Side-chain replacements in an antibody Fv against a Serratia zinc ribbon domain-containing protein

Target sequence: MVIFSKRSQPQVNGTIKCPFCAELINPEAIKCKHCGSDVSEHMASPQSASFSLRDIDYTTLLVRSDNLVSLDDGVVKTLAEKMKKQSKSVYPSHIFAEYQGDVTYVKYLLPSTLQEDFVKRLKYWIGRG

Starting design: VH: EVQLVQSGAEVKKPGESLKISCKGSGYTITQRSVHWVRQAPGQRLEWMGSIYKALDKTAYNQKFKDRFVFSLDTSVSTAYLQISSLKAEDTAVYYCARNGGVLFDYWGQGTTVTVSS VL: DIQMTQSPSSVSASVGDRVTITCSASQGIFVIRNWYQQKPGKAPKLLIYHASILQSGVPSRFSGSGSGTDFTLTISSLQPEDFATYYCQYIYASSRTFGGGTKLEIK

Folding the sequences together gives this model.
Amino acid sequence: MVIFSKRSQPQVNGTIKCPFCAELINPEAIKCKHCGSDVSEHMASPQSASFSLRDIDYTTLLVRSDNLVSLDDGVVKTLAEKMKKQSKSVYPSHIFAEYQGDVTYVKYLLPSTLQEDFVKRLKYWIGRG
Amino acid sequence: EVQLVQSGAEVKKPGESLKISCKGSGYTITQRSVHWVRQAPGQRLEWMGSIYKALDKTAYNQKFKDRFVFSLDTSVSTAYLQISSLKAEDTAVYYCARNGGVLFDYWGQGTTVTVSS
Amino acid sequence: DIQMTQSPSSVSASVGDRVTITCSASQGIFVIRNWYQQKPGKAPKLLIYHASILQSGVPSRFSGSGSGTDFTLTISSLQPEDFATYYCQYIYASSRTFGGGTKLEIK
Repeated sequence: MVIFSKRSQPQVNGTIKCPFCAELINPEAIKCKHCGSDVSEHMASPQSASFSLRDIDYTTLLVRSDNLVSLDDGVVKTLAEKMKKQSKSVYPSHIFAEYQGDVTYVKYLLPSTLQEDFVKRLKYWIGRG
Repeated sequence: EVQLVQSGAEVKKPGESLKISCKGSGYTITQRSVHWVRQAPGQRLEWMGSIYKALDKTAYNQKFKDRFVFSLDTSVSTAYLQISSLKAEDTAVYYCARNGGVLFDYWGQGTTVTVSS
Repeated sequence: DIQMTQSPSSVSASVGDRVTITCSASQGIFVIRNWYQQKPGKAPKLLIYHASILQSGVPSRFSGSGSGTDFTLTISSLQPEDFATYYCQYIYASSRTFGGGTKLEIK
């Protein structure tokens, strides 16, 4: 079951990790060239490559006005919606738990004064709808 | 492999407009933000802003809010920079760059723009 | 408003020399600190990210370090292909700022 985990590694130069052997493969691949496994059911359709929270441009979550930095709540909402669409669960607590390691990674890229607010706003939006 | 290929050099007169293209290949352009960076002759690199379709965000450096417009056409995997009401001070090389997390991992070759009378 | 001071603005050195380039911020603690190399007529190329991590394919003679408002790029034994202009960059919140550049000329 670990090979079907939604835990992701940072993508490198338009490649993704094979869900079976973790070697880098083409996002369009139907078969891993390294281990020979059929990866077709784990690959996104064309133009719907797997969303990876660790690969987002985290600076888009922020807005700066002179000396003030705050969260762009609309972008946090959009992030939550993408997480919900990608998750197999409809339960907010399960969705958040699924991404908890990645959320922590992104949290610590943010200014310390916004880190807890980011988590609160993200949980809020995951819980809506 | 990832590539960003920009449109060719432009020679313009003050008051005209232009649109620079940046075609991305080897990845899904909507999954990474595209950033624009300007370099006037003999000057430093200046970050102009970014467009990020995945999170529906367009951001501008305050210096570039008025005459500069970023857009993205996902059907042709191409980002655009439009500059209106060109001024002589817009003479520069304009680069597009792909965000690779905390860094710019791929850059276009640059588009040289010359604005002169 | 955060200003970046990169020094020196230019340096002329011989093959084999050790060269150090410094960036200083006017205020604040930087979160992300990067170094780029740019050769004439070419786009910038990433050398170092997070102050000290070498990008894949960058020779080990390049190193970076830094704390607080200051961070440095060091070339331990200068090679002819290192002729270029070097830019520091920091990322703070949504802003990305480049230093003024250091032109490295090799005799």

The site on this Serratia protein, whose sequence may represent one domain, was largely helical. It included acidic residues (D55, D57, D72), basic residues (R64, K82), aromatics (F51, Y58, Y105) and aliphatic side chains (V69, V75, L79). In the starting design, heavy S33, heavy H35 and light R96 made polar contacts with target D57, while heavy L55 lay against target V75, T78 and L79.

All structures and effects on binding were computed, not measured. Numbering is sequential along each chain. Binder residues are labelled heavy or light, and all others belong to the target. Each mutant was made from and compared with the working design, the best one up to that point.

Light Y92K replaced a CDR-L3 tyrosine that rested on V69. Predicted binding dropped. The lysine touched V69 and R64, but brought its positive charge close to that of R64. Repulsion and the loss of the aromatic ring probably both contributed.

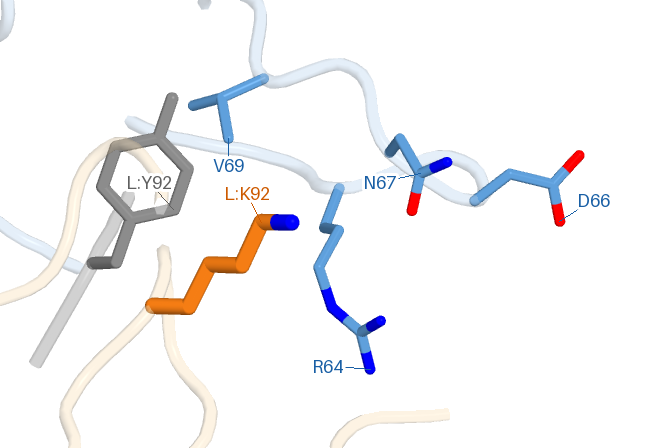
Light Y92K near target R64 and V69, with the old side chain gray, the new one orange and target residues blue. In every panel, a dashed line is a polar contact in that particular model; some don't hold up in repeat predictions, and the text doesn't count them.

Light Y92T put a small polar residue in place of the same tyrosine. This mutant was predicted to underperform the working design. The binder shifted, and light T92 made a backbone hydrogen bond to Y58. Light A93 moved from V69 to P111, and light R96 lost its hydrogen bond to T59. Since a neutral replacement also did worse, the ring itself appeared to matter.

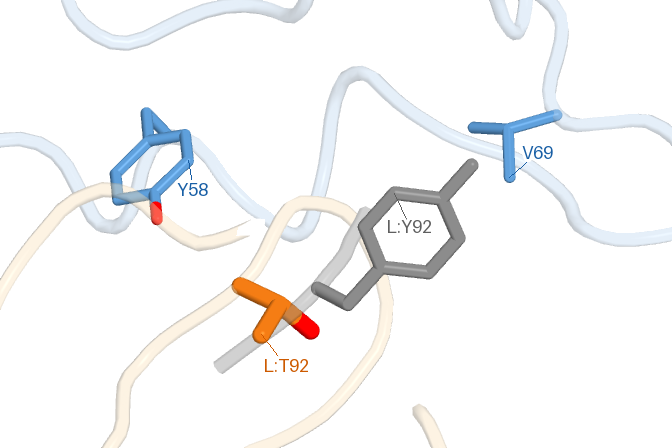
Light Y92T with target Y58 and V69.

Heavy K57P removed a CDR-H2 lysine that formed a salt bridge with D72, hydrogen-bonded to the T60 backbone and lay against T60 and V75. The result was a worse binder in the model. Only the contact with T60 remained, presumably because proline has no charge, no hydrogen-bond donor and little reach.

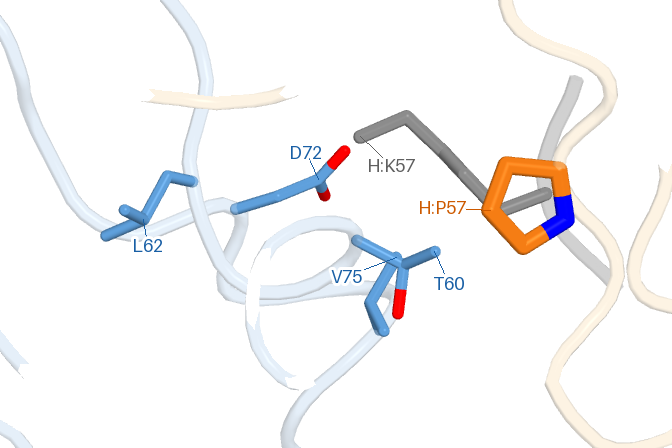
Heavy K57P with target T60, D72 and V75.

Heavy K57D reversed the charge of that D72 partner. The replacement was computed to be strongly affinity-reducing. No reliable binding pose emerged, so contacts could not be assigned. A carboxylate facing D72 would turn attraction into repulsion, which may explain why aspartate fared worse than proline.

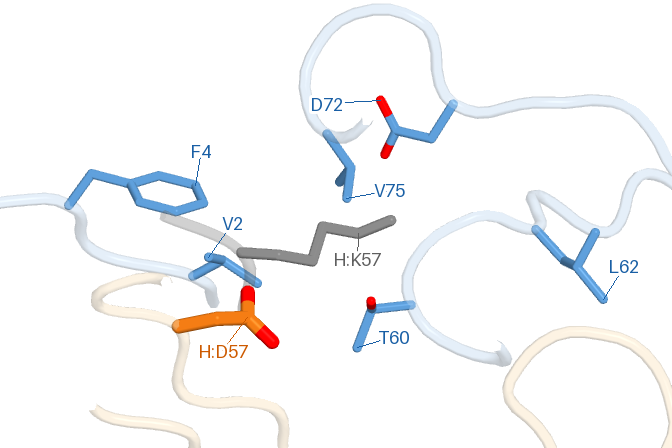
Heavy K57D with target T60, D72 and V75.

Light S95N altered a CDR-L3 serine with no consistent target contact. The variant was expected to bind about as strongly as the working design. The asparagine only grazed R64, apparently too little to matter.

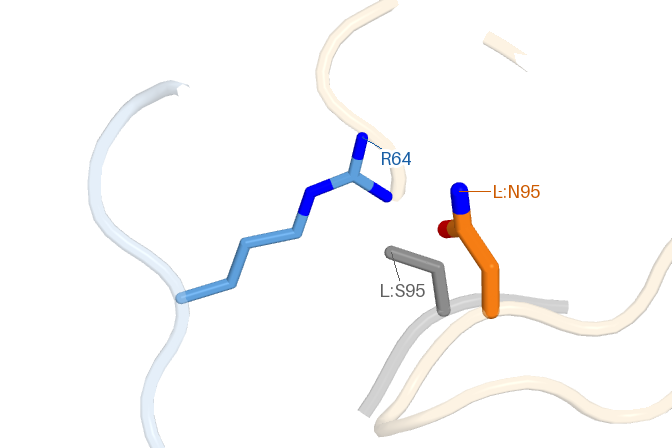
Light S95N with target R64.

Heavy G101R added a long, basic side chain to CDR-H3, where the glycine had only brushed Y58. Predicted binding rose, and the mutant became the working design. The arginine formed a salt bridge with D55, lay against Y58 and Y105, and hydrogen-bonded to Y105. An acid flanked by aromatic rings suits arginine, whose flat, charged tip can engage both, and this probably explained the gain. The pose also shifted: heavy N99 took over from heavy H35 in hydrogen bonding to D57, and light A93 reached V63.

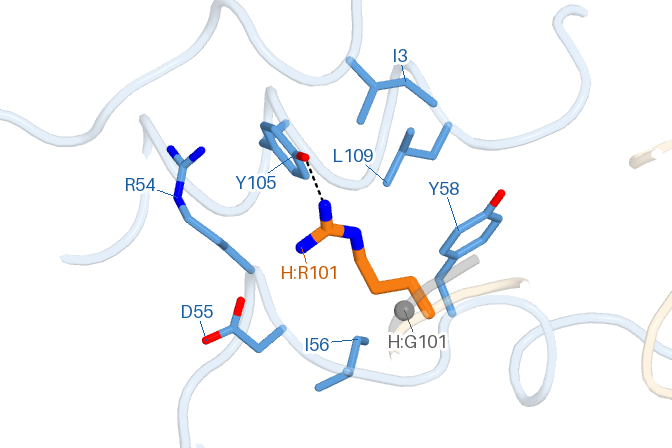
Heavy G101R with target D55, Y58 and Y105.

Heavy T28I changed a CDR-H1 threonine that made no lasting contact. In the prediction, it roughly matched the working design and was not kept. The isoleucine met S48 and A49 in a shifted pose, but these small residues probably offered little surface to bury.

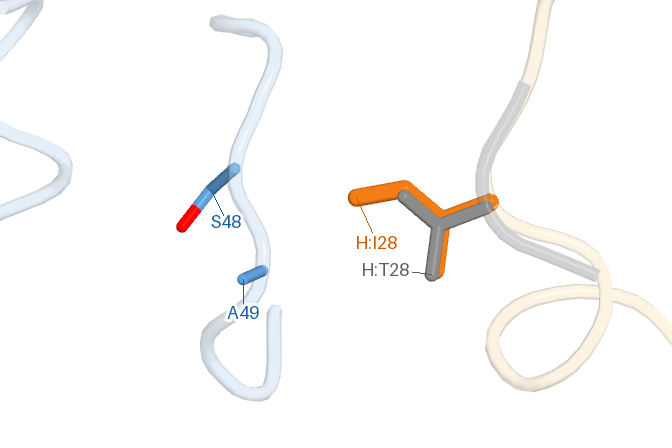
Heavy T28I with target S48 and A49, the old binder laid onto the new pose.

Heavy V102T introduced a hydroxyl at a CDR-H3 position resting against Y58. There was essentially no change in computed binding. Threonine, close to valine in shape, kept that contact. As the pose adjusted, heavy D56 gained a salt bridge with K82 and heavy K57 lost its packing against T60, changes that may have offset each other.

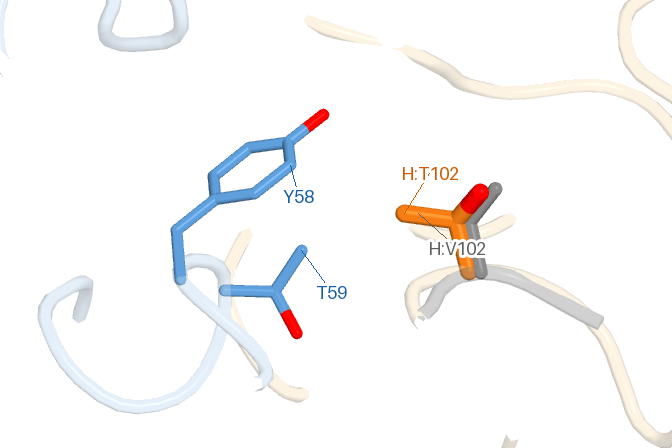
Heavy V102T with target Y58 and T59, the old binder laid onto the new pose.

Heavy G100Y placed a ring on a CDR-H3 glycine that had no stable contact with the target. The replacement was predicted to be affinity-enhancing and was carried forward. The tyrosine made only marginal contact with D55 and D57, too little to explain the gain. Replacing a flexible glycine may have steadied the loop that held heavy R101.

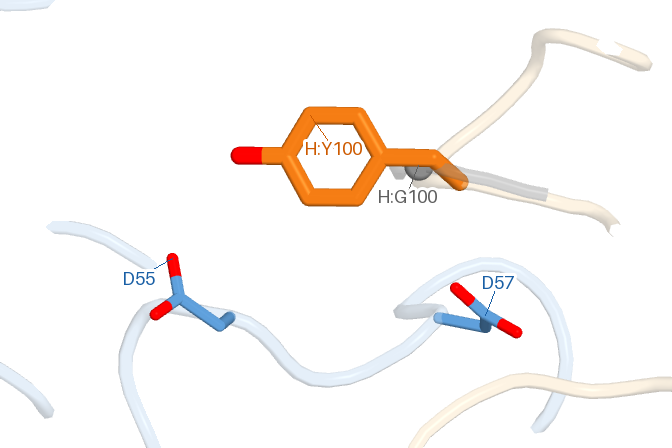
Heavy G100Y with target D55 and D57.

Light F30N removed a CDR-L1 phenylalanine that lay against L62 and P111. The modelled variant bound about as strongly as the working design. The pose moved and the asparagine found no regular partner, which suggested that the ring's contacts had contributed little.

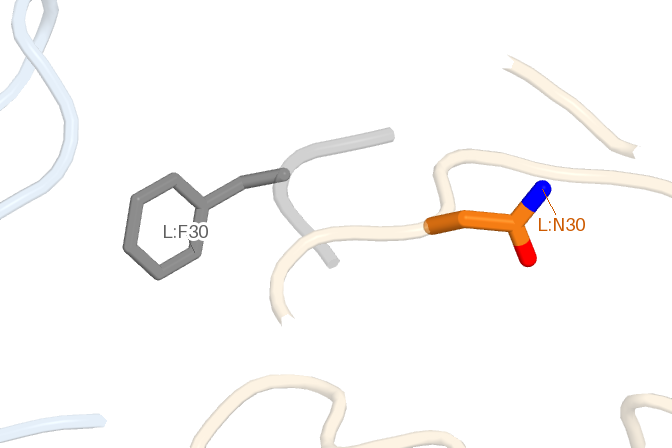
Light F30N, the old binder laid onto the new pose, with no target residue close enough to be drawn.

Heavy Y52R replaced a CDR-H2 tyrosine that covered D57 and T60 and hydrogen-bonded to the D57 backbone. Predicted binding fell sharply. The arginine touched only I56, and the binder moved, with heavy R98 pairing with E41 and heavy D105 and light Q55 meeting I30, outside the original site. The tyrosine's shape and hydrogen bond probably anchored the pose, and a positive charge was no substitute despite the nearby acids.

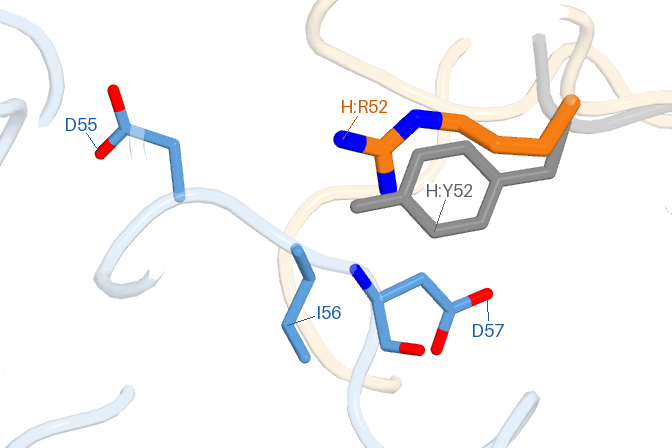
Heavy Y52R with target D55, I56 and D57, the old binder laid onto the new pose.

Light A93Y enlarged a CDR-L3 alanine that sat against L62 and V63. The mutant underperformed the working design in the model. The tyrosine lay on V69 and P111 instead, and the binder shifted. Despite new heavy-chain contacts with D55 and D57, heavy Y52 lost its hydrogen bond to the D57 backbone, heavy R101 left Y58, and light Y92 left R64. The ring was probably too large for the space the alanine had occupied.

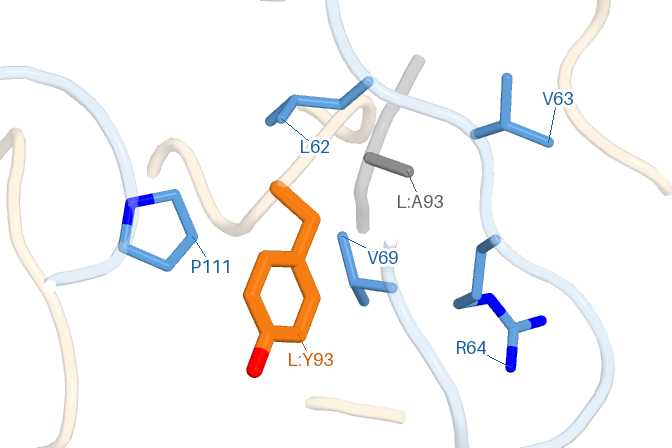
Light A93Y with target L62, V63, V69 and P111.

Heavy A54Y made the same exchange in CDR-H2, where the alanine formed a backbone hydrogen bond with K82. This gave a better predicted binder, which became the working design. In an adjusted pose, the ring nestled against F51, I56 and K82, and the residue hydrogen-bonded to Q86. Tyrosine likely suited this patch because it could cover nonpolar surface while offering a hydroxyl to a polar neighbour.

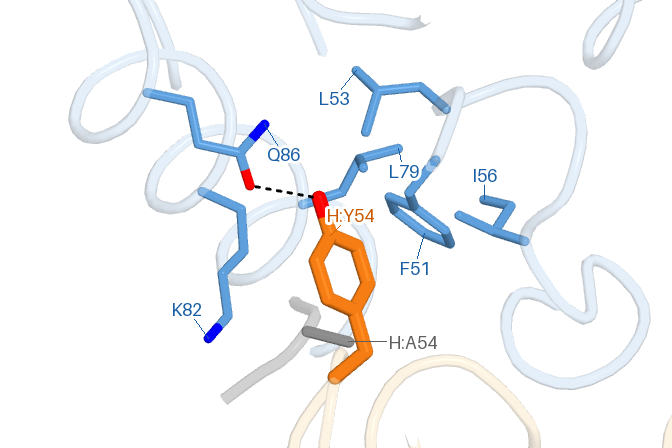
Heavy A54Y with target F51, I56, K82 and Q86.

Light F30W enlarged the CDR-L1 phenylalanine, which in the current pose had no persistent contact. The replacement was computed to be about affinity-neutral. The tryptophan reached Y58, L62 and P111 as the binder shifted. With neither asparagine nor tryptophan making a clear difference, this position appeared to be peripheral.

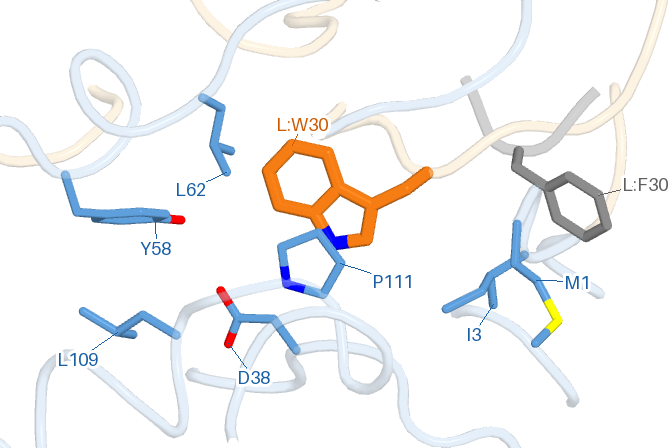
Light F30W with target Y58, L62 and P111.

Light I29F changed the adjacent isoleucine, which also lacked a regular target partner. The variant was expected to bind about as well as the working design. The pose shifted, bringing the phenylalanine to V12, light Y49 to A44, light I53 to I30 and heavy R101 to L109. Mostly outside the main site, these contacts may have been incidental.

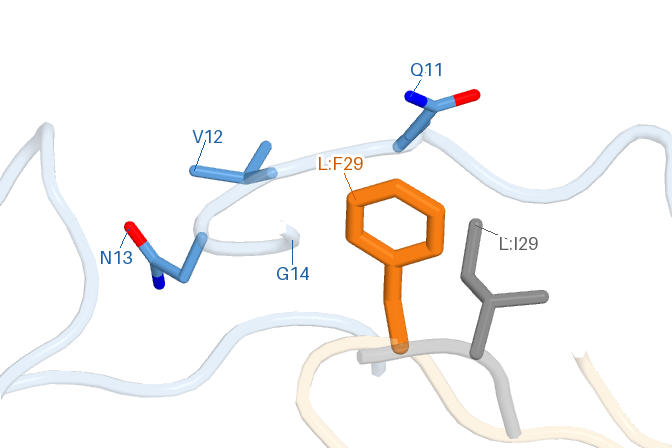
Light I29F with target V12 and its neighbours, the old binder laid onto the new pose.

Heavy S33V replaced a CDR-H1 serine that touched D57 and hydrogen-bonded to it. Predicted binding decreased. The valine still touched D57 but could not donate a side-chain hydrogen bond. In the altered pose, heavy Y52 lost both its contacts with D57 and light A93 left V69, although heavy K57 regained its bond to the T60 backbone. A small hydroxyl probably fitted beside the carboxylate better than a branched, nonpolar group.

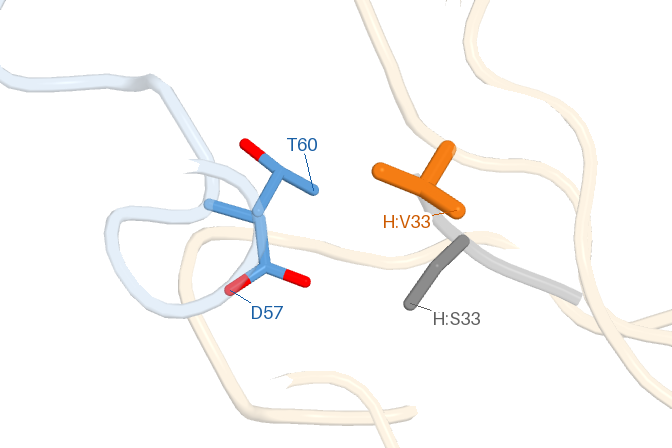
Heavy S33V with target D57 and T60.

Heavy V102T was tested again, now alongside heavy Y100 and heavy Y54, with the valine still against Y58. The mutant was predicted to roughly match the working design and was not kept. Threonine preserved the Y58 contact, and a shift let light Q27 hydrogen-bond to N67. In both backgrounds, shape seemed to matter more here than polarity.

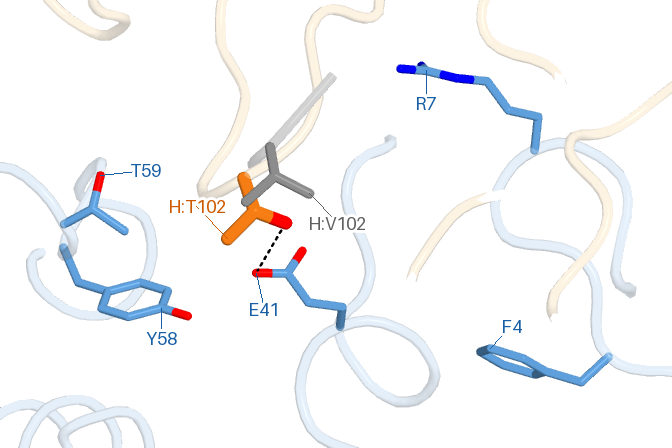
Heavy V102T with target Y58 and T59.

The best design overall carried heavy G101R, heavy G100Y and heavy A54Y. It was predicted to bind far better than the starting design, with a confidently modelled interface.

Final design: VH: EVQLVQSGAEVKKPGESLKISCKGSGYTITQRSVHWVRQAPGQRLEWMGSIYKYLDKTAYNQKFKDRFVFSLDTSVSTAYLQISSLKAEDTAVYYCARNYRVLFDYWGQGTTVTVSS VL: DIQMTQSPSSVSASVGDRVTITCSASQGIFVIRNWYQQKPGKAPKLLIYHASILQSGVPSRFSGSGSGTDFTLTISSLQPEDFATYYCQYIYASSRTFGGGTKLEIK

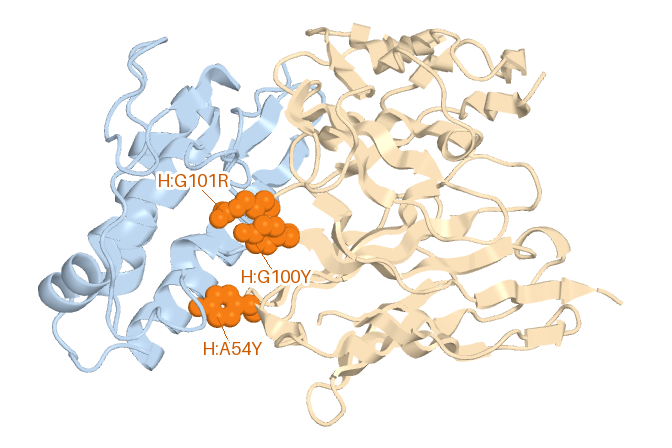
The final complex, with the target pale blue, the binder pale orange and the side chains that differ from the start as orange spheres.

Taken together, the predictions favored an interface centred on target D57, held by a small hydrogen-bonding side chain at heavy 33 and a tyrosine at heavy 52. On either side they favored positive charges, with lysine at heavy 57 for D72 and arginine at heavy 101 for D55 and Y105. Tyrosine was preferred at heavy 54, against F51, I56, K82 and Q86, and at heavy 100, for reasons the contacts left unclear. On the light chain, the predictions favored tyrosine at 92 beside R64 and a small residue at 93 against L62, V63 and V69.

They disfavored like charges facing D72 or R64, proline at heavy 57, loss of the hydroxyl at heavy 33, loss of the ring at heavy 52 or light 92, and bulk at light 93. Heavy 28 and 102 and light 29, 30 and 95 tolerated the replacements tried, but added contacts at the rim did not by themselves improve predicted binding.